A nanobody against a pithovirus DUF2493 domain-containing protein

The starting design is a 118-residue nanobody, modelled with its CDR2, CDR3 and part of its framework against a DUF2493 domain-containing protein from Pithoviruses. All structures are computed, and the effect of each change is inferred from the predicted interface rather than measured.

Target, possibly one domain of the full protein: MSRVLVCGDRNWSDRKFLEDYLDKINIDTLIQGDCSGADIMAKDYAERKKIACLSFPALWNEYGNRAGPIRNALMLEEGKPDFVVAFHDDMENSKGSKDMKNKAKKAGLPVVVASHERIYLA

Starting design: EVQLVESGGGLVQPGGSLTLSCAASGFTISTYVMAWYRQAPGKKRELVAGVETDGRPDYMDSVKGRFTISRDNAKNSVYLQMNSLRAEDTAVYYCAAASADTYLFSYWGQGTLVTVSS

Computed backbone of the complex, before any changes:
């Protein structure tokens, strides 16, 4: 059983690709940041599959432009994932997904990038 | 039946070098992503280096330029060359394998201790 943190493109639209990946994992808990795109699709997946799901929305009113990075840190600290998967076709140009990647790698966690071209370890 | 066996750990002075080896049996590593993790006393296990099925490596920031991961599919083995060792590199080092489908590391060795001390 794994604790998986899902992040990625706020405009991710390929639900089947995301769900096909998650179906291969024996998921204990799904952790996501309540963003559009990959996060909401993963949340919907967890609800439909009756998988425990932790949501970490960014508190924009409280923290302004720091809300995203603070939420990402909380996802790692409180969510306690075993690994991170980011659904994104252009990871290098996404500040939010790169922030999560950098924090997760600093914490010693594997970061998997699931892109339509290929799946790889970041 | 599946087994990953690490070797090469030991006591070394700061600035020294060690080569860790991981021999796999019960499966062939050619279709697996291979990795080295480490766990220091009182800390969580952390990913140190990974090597893709095609040989592409990746490293945690603190070991880049000092450590080199490699795989030898013919010998069913993975290696970690550790140079310029520091006290903070002291840990039990684990070999791990993941299916390239999910990158979930599900096969683990028992570990080999590396101690960096004067």

Numbering is sequential along each chain and follows no antibody scheme. In CDR3, Tyr103 lies against the target's strand residues Val112, Ile119, Tyr120 and Leu121, and hydrogen bonds to the Ile119 backbone. Beside it, Thr102 meets the target's helical Tyr21 and Lys24, Leu104 touches target Phe83, and Phe105 rests on Pro110 in a target loop.

The framework covers that same loop, with Tyr37 and Leu47 against Pro110, Glu46 against target Gly108, and a hydrogen bond joining the backbones of Leu47 and Gly108. CDR2 makes polar contacts: Glu52 hydrogen bonds to the backbone of target Leu121, Asp58 forms a salt bridge with target Lys105, and Arg56 sits near the like charge of target Arg118. Each mutant alters the binder and is compared with the baseline, the best design so far.

1. With Y103G, predicted binding weakens. Glycine removes the ring that covers target Val112, Ile119, Tyr120 and Leu121, along with the hydroxyl that bonds to the Ile119 backbone. The mutant cannot be placed reliably on the target, so lost packing and a floppier CDR3 are only likely explanations.

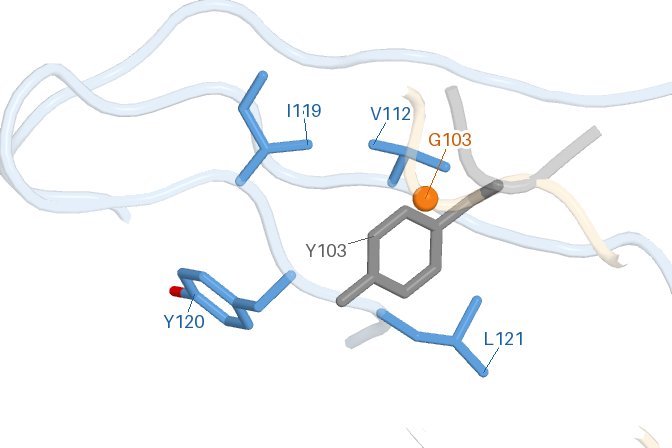
Y103G beside target Val112, Ile119, Tyr120 and Leu121, with the old residue gray, the new one orange and the target's residues blue. In every panel, a dashed line is a polar contact in that particular model; the text goes by what most predictions agree on, which may be fewer bonds.

2. Applied to the baseline, T102W is predicted to disfavor binding. Threonine leans on target Lys24 while its backbone hydrogen bonds to target Tyr21. Tryptophan leaves the binding geometry uncertain, perhaps because its large indole ring does not fit so close to the helix.

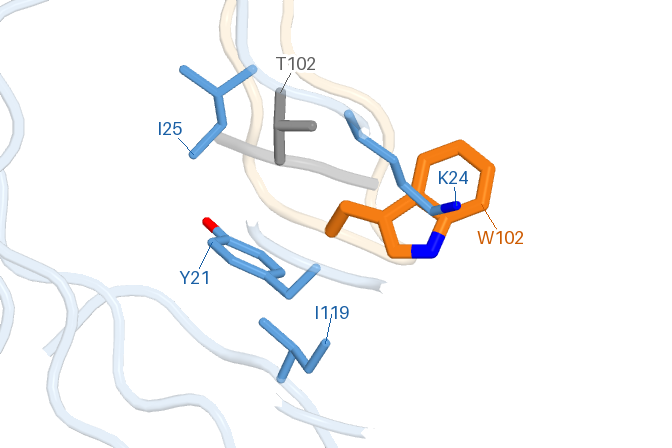
T102W with target Tyr21, Lys24, Ile25 and Ile119.

3. For T102I, the computed consequence for complex formation is a loss. Isoleucine keeps threonine's branched shape but replaces the hydroxyl with a larger, nonpolar group. No dependable arrangement emerges, which suggests that even modest hydrophobic bulk is unwelcome beside target Tyr21 and Lys24.

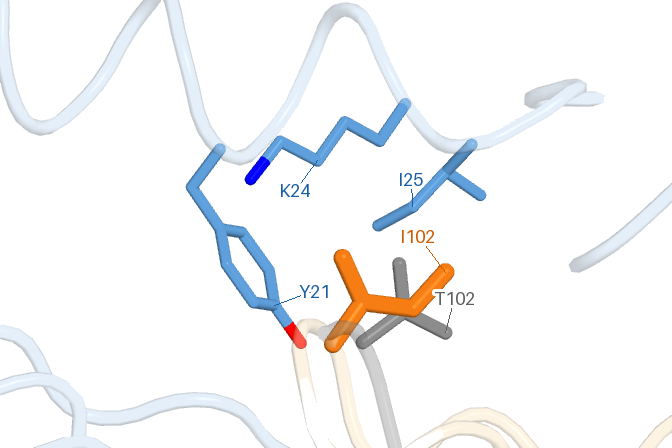
T102I with target Tyr21, Lys24 and Ile25.

4. E52W yields a binder expected to grip the target less firmly than the baseline. Glutamate's carboxylate accepts a hydrogen bond from the backbone of target Leu121, a role tryptophan cannot fill. That loss or the added bulk may be responsible, though the mutant's own contacts are unresolved.

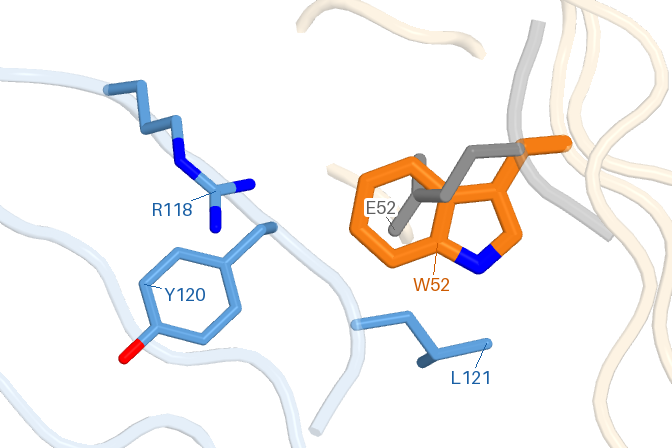
E52W near target Arg118, Tyr120 and Leu121.

5. The binder with T102F is predicted to bind less avidly than the baseline. A phenyl ring replaces the small polar side chain next to target Lys24, and the complex is no longer modelled with confidence. Like tryptophan and isoleucine, phenylalanine is both larger and less polar than threonine, so either property could matter.

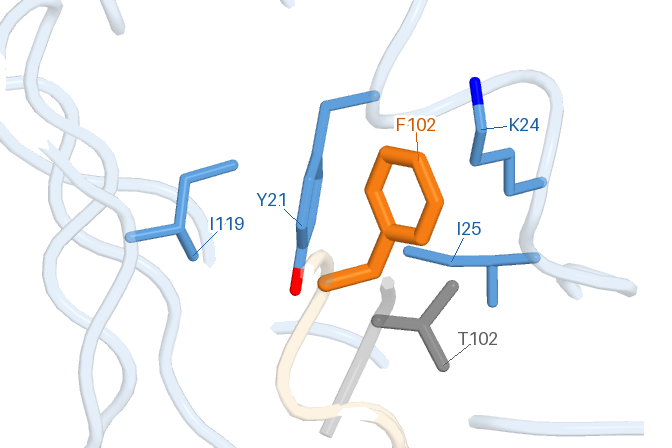
T102F with target Tyr21, Lys24, Ile25 and Ile119.

6. On this prediction, Y103R would make binding weaker. Arginine can donate hydrogen bonds, as tyrosine does, but it brings a charge to the largely nonpolar patch around target Val112 and Leu121. The cost of burying that charge is a plausible cause, with no trustworthy structure to confirm it.

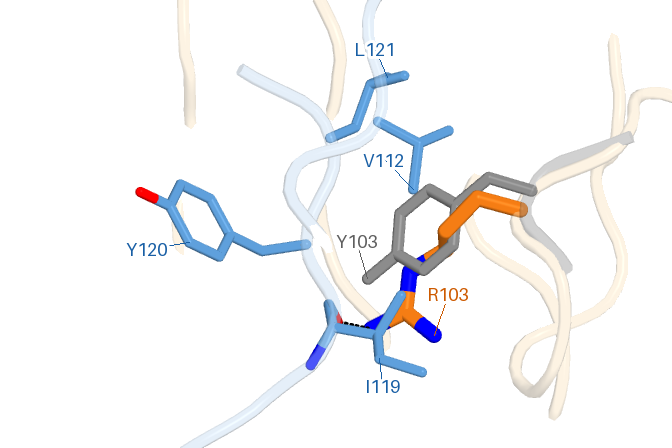
Y103R against target Val112, Ile119, Tyr120 and Leu121.

7. With L104V, modelled binding improves. Leucine touches target Phe83, whereas valine keeps that contact and adds target Ile25. Since the shorter side chain makes the broader contact, it probably lets CDR3 settle more snugly onto this hydrophobic spot. L104V joins the baseline.

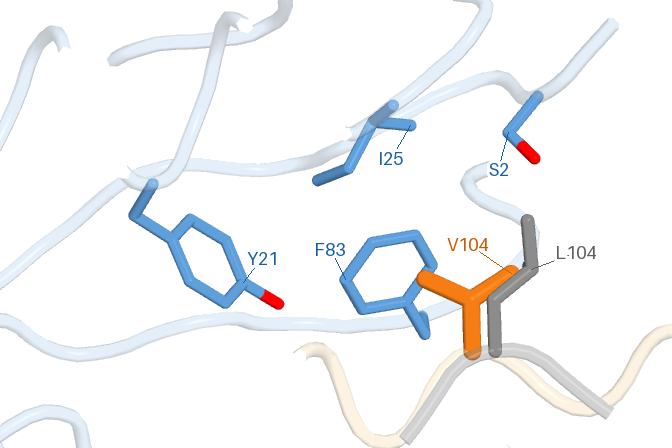
L104V among target Ser2, Tyr21, Ile25 and Phe83.

8. Applied to the new baseline, E52F strongly disfavors predicted binding. Phenylalanine's side chain has no way to hydrogen bond with the backbone of target Leu121, and the binder finds no convincing placement. Together with E52W, this suggests that an aromatic surface cannot stand in for glutamate's polar contact.

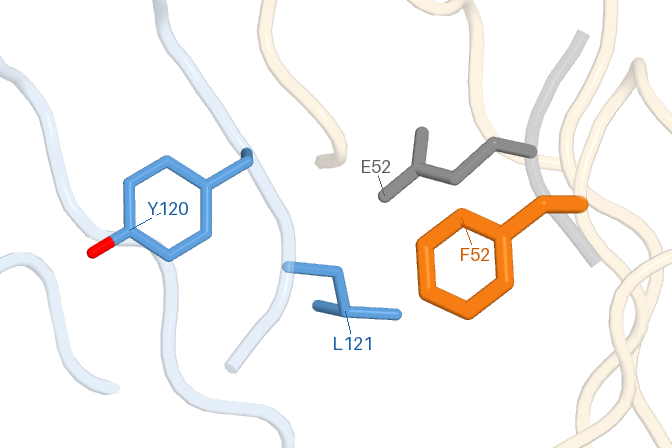
E52F near target Tyr120 and Leu121.

9. T102W, now alongside Val104, brings a large computed loss in complex formation. Threonine's contacts with target Tyr21 and Lys24 again give way to an ill-defined complex. Shrinking the neighboring binder residue apparently does not make tryptophan acceptable here.

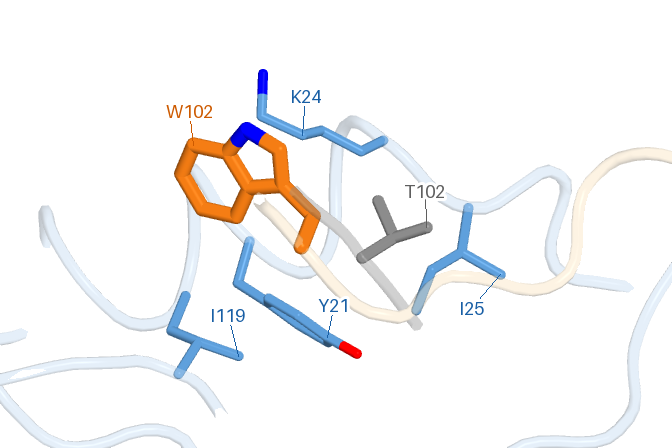
T102W beside target Tyr21, Lys24, Ile25 and Ile119.

10. D58E yields a binder predicted to grip the target far more firmly than the baseline. Glutamate preserves the salt bridge to target Lys105 and also reaches target Ala122. Its extra methylene may let the charges pair more comfortably while supplying that new packing. D58E is carried forward with L104V.

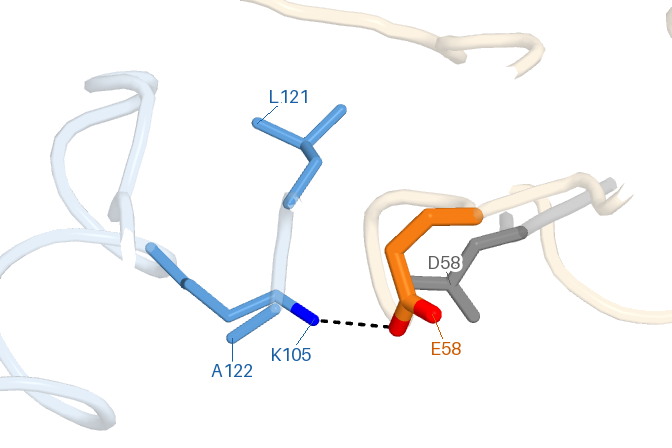
D58E with target Lys105, Leu121 and Ala122.

11. The binder with V104Y is expected to bind much less avidly than the baseline. Tyrosine still touches target Ile25 and Phe83 and adds Ser2, while binder Tyr37 regains a contact with target Pro110 that the baseline lacks. CDR2, however, loses both the bond from Glu52 to target Leu121 and the hold of Glu58 on target Lys105 and Ala122. The large ring seems to shift the whole binder at the expense of those contacts.

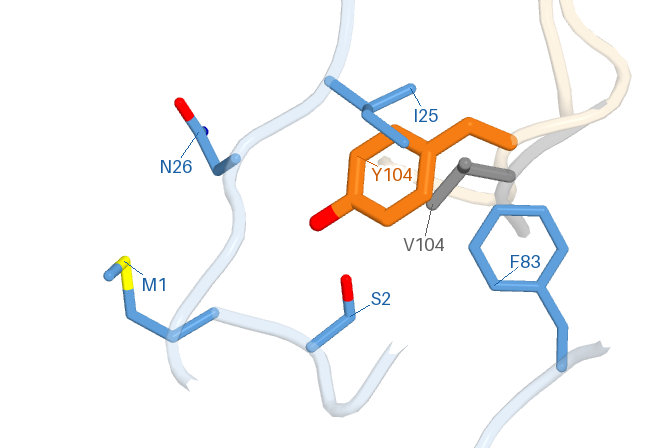
V104Y among target Met1, Ser2, Ile25, Asn26 and Phe83.

12. On this prediction, F105Q would weaken binding. Phenylalanine rests on target Pro110, a pairing that commonly suits aromatic rings. Glutamine is polar and flexible and makes no lasting contact with the target, which may account for the decline.

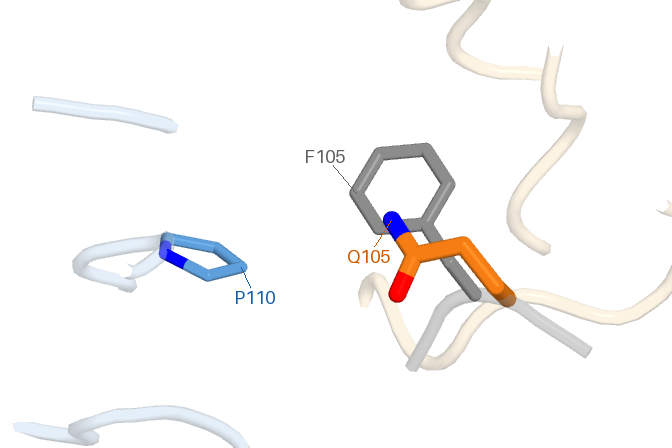
F105Q beside target Pro110.

13. With F105M, predicted binding weakens. Methionine is hydrophobic, yet it too fails to stay in touch with target Pro110. Nonpolar character alone therefore seems insufficient, and the ring may matter for its fit to proline or for the shape of CDR3.

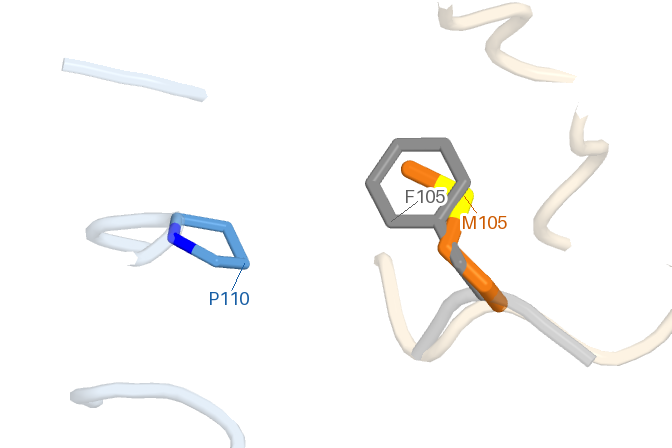
F105M beside target Pro110.

14. Applied to the baseline, Y103T is roughly neutral for modelled binding. Threonine retains target Val112 and Leu121 but gives up Ile119, Tyr120 and the backbone hydrogen bond. Elsewhere, binder Glu52 gains contact with target Tyr120, while binder Thr102 and Phe105 part from target Ile25 and Pro110, respectively. The contacts do not readily explain why so much loss is tolerated. The baseline keeps tyrosine.

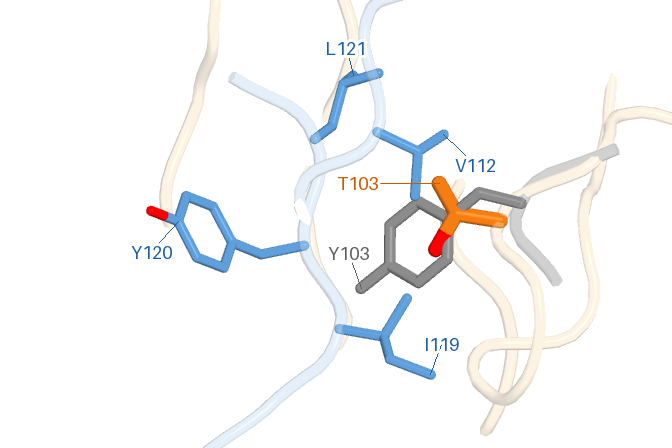
Y103T against target Val112, Ile119, Tyr120 and Leu121.

15. D101E makes no appreciable difference to computed complex formation. Aspartate and glutamate both merely graze target Tyr21, Lys24 and Ile119. The charge is unchanged and the extra length finds no new partner, so the flat result is unsurprising. The change is not kept.

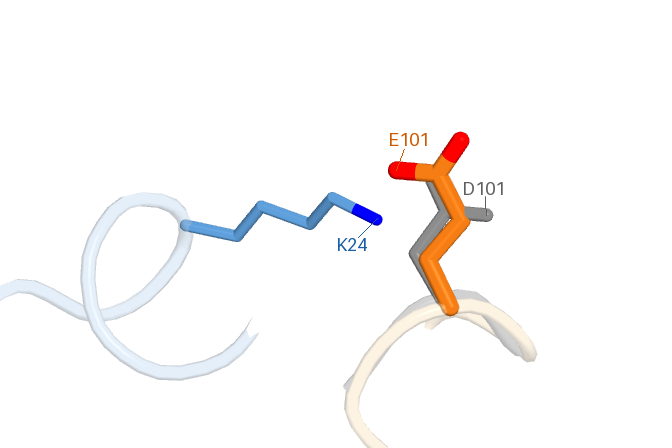
D101E near target Lys24.

16. Y103H yields a binder predicted to hold the target more firmly than the baseline. Histidine keeps tyrosine's contacts with target Val112, Ile119, Tyr120 and Leu121, including the hydrogen bond to the Ile119 backbone. Binder Glu52 gains packing against target Tyr120, and binder Phe105 leaves target Pro110. Those two shifts also accompany Y103T, so the advantage may lie in a smaller ring that still makes all of tyrosine's contacts. Y103H enters the baseline.

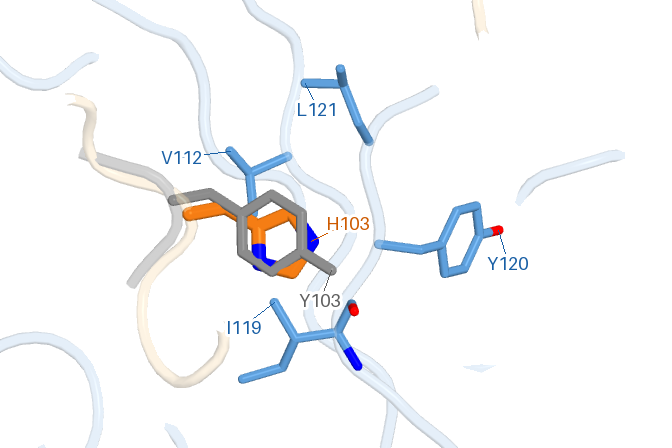
Y103H against target Val112, Ile119, Tyr120 and Leu121.

17. The binder with Y59S is expected to bind about as avidly as the baseline. Either residue at this CDR2 position only brushes target Lys105, so the ring appears to contribute little. Binder Met60 gains contact with target Lys105 and Gly108 without evident benefit, and Tyr59 stays.

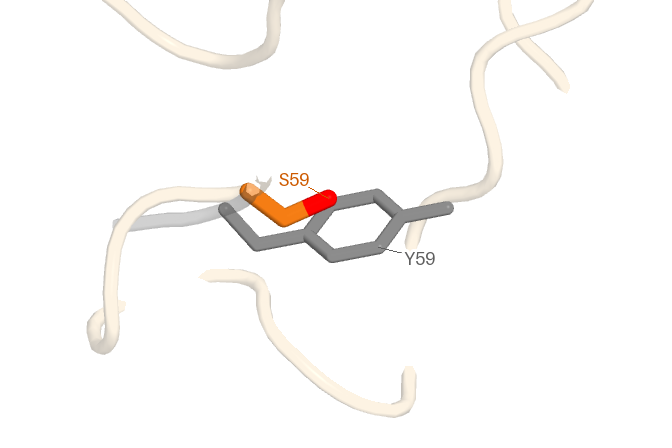
Y59S, with no target residue close enough to be drawn.

18. On this prediction, T53V would leave binding essentially unchanged. Valine swaps threonine's hydroxyl for a methyl at a CDR2 position where neither residue steadily engages the target, which probably explains the indifference. The baseline retains Thr53.

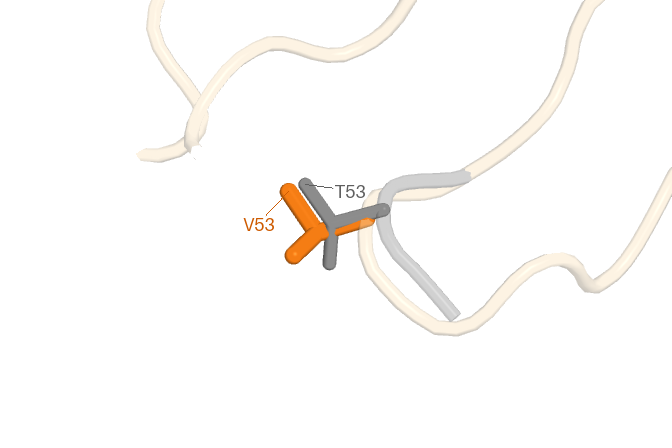
T53V, with no target residue near enough to appear.

19. With T102N, predicted binding holds about steady. Asparagine maintains the backbone hydrogen bond and packing with target Tyr21, and trades packing against target Lys24 for a hydrogen bond to its backbone. Binder Val33 also picks up target Leu121. A small polar residue thus seems to fit where larger hydrophobic ones do not, but it offers no clear gain and Thr102 stays.

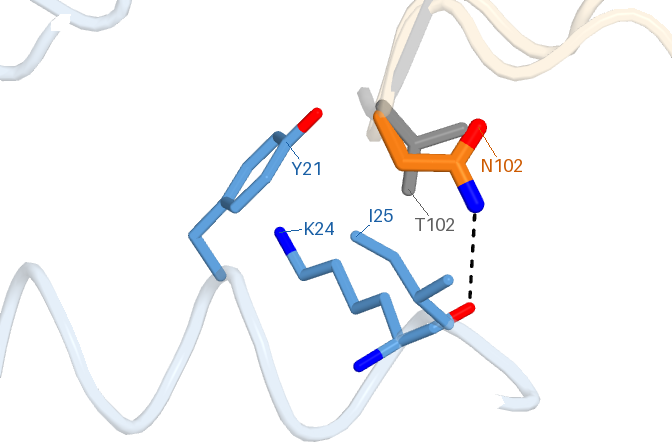
T102N with target Tyr21, Lys24 and Ile25.

The best design overall is mutant 16, which combines L104V, D58E and Y103H. Its interface is modelled with confidence, and its predicted binding is far better than that of the starting design.

Final design: EVQLVESGGGLVQPGGSLTLSCAASGFTISTYVMAWYRQAPGKKRELVAGVETDGRPEYMDSVKGRFTISRDNAKNSVYLQMNSLRAEDTAVYYCAAASADTHVFSYWGQGTLVTVSS

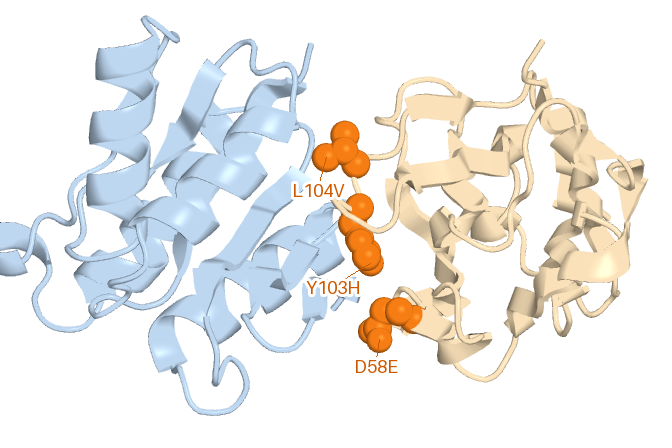
The whole final complex, with the target pale blue, the binder pale orange and the side chains that differ from the start as orange spheres.

The predictions favor a binder that meets this target with compact CDR3 side chains. At binder position 103, histidine does best, covering the target's strand patch of Val112, Ile119, Tyr120 and Leu121 while bonding to its backbone. Threonine roughly matches tyrosine there, whereas glycine and arginine, tried only on the starting design, do worse. Position 104 favors a small branched hydrophobe, valine, against target Ile25 and Phe83. Position 102 favors a small polar residue, threonine or asparagine, beside target Tyr21 and Lys24.

In CDR2, the predictions favor glutamate at both 52 and 58, the first bonding to the backbone of target Leu121 and the second reaching target Lys105 and Ala122. Framework Glu46 and Leu47 remain on the target loop around Gly108, although no mutant tests them. Also untested are the like-charge pairings of binder Arg56 with target Arg118 and binder Lys64 with target Lys105. The single changes tried at peripheral binder positions 53, 59 and 101 matter little.

The changes to avoid, on these predictions, are aromatic rings at binder position 52, larger hydrophobic residues at 102, glycine or arginine at 103, and tyrosine at 104. Phenylalanine is preferred to glutamine or methionine at 105, though that comparison precedes Y103H and its contact with target Pro110 is absent from the final model. Every predicted gain comes from resizing a side chain already at the interface while preserving the contacts it makes.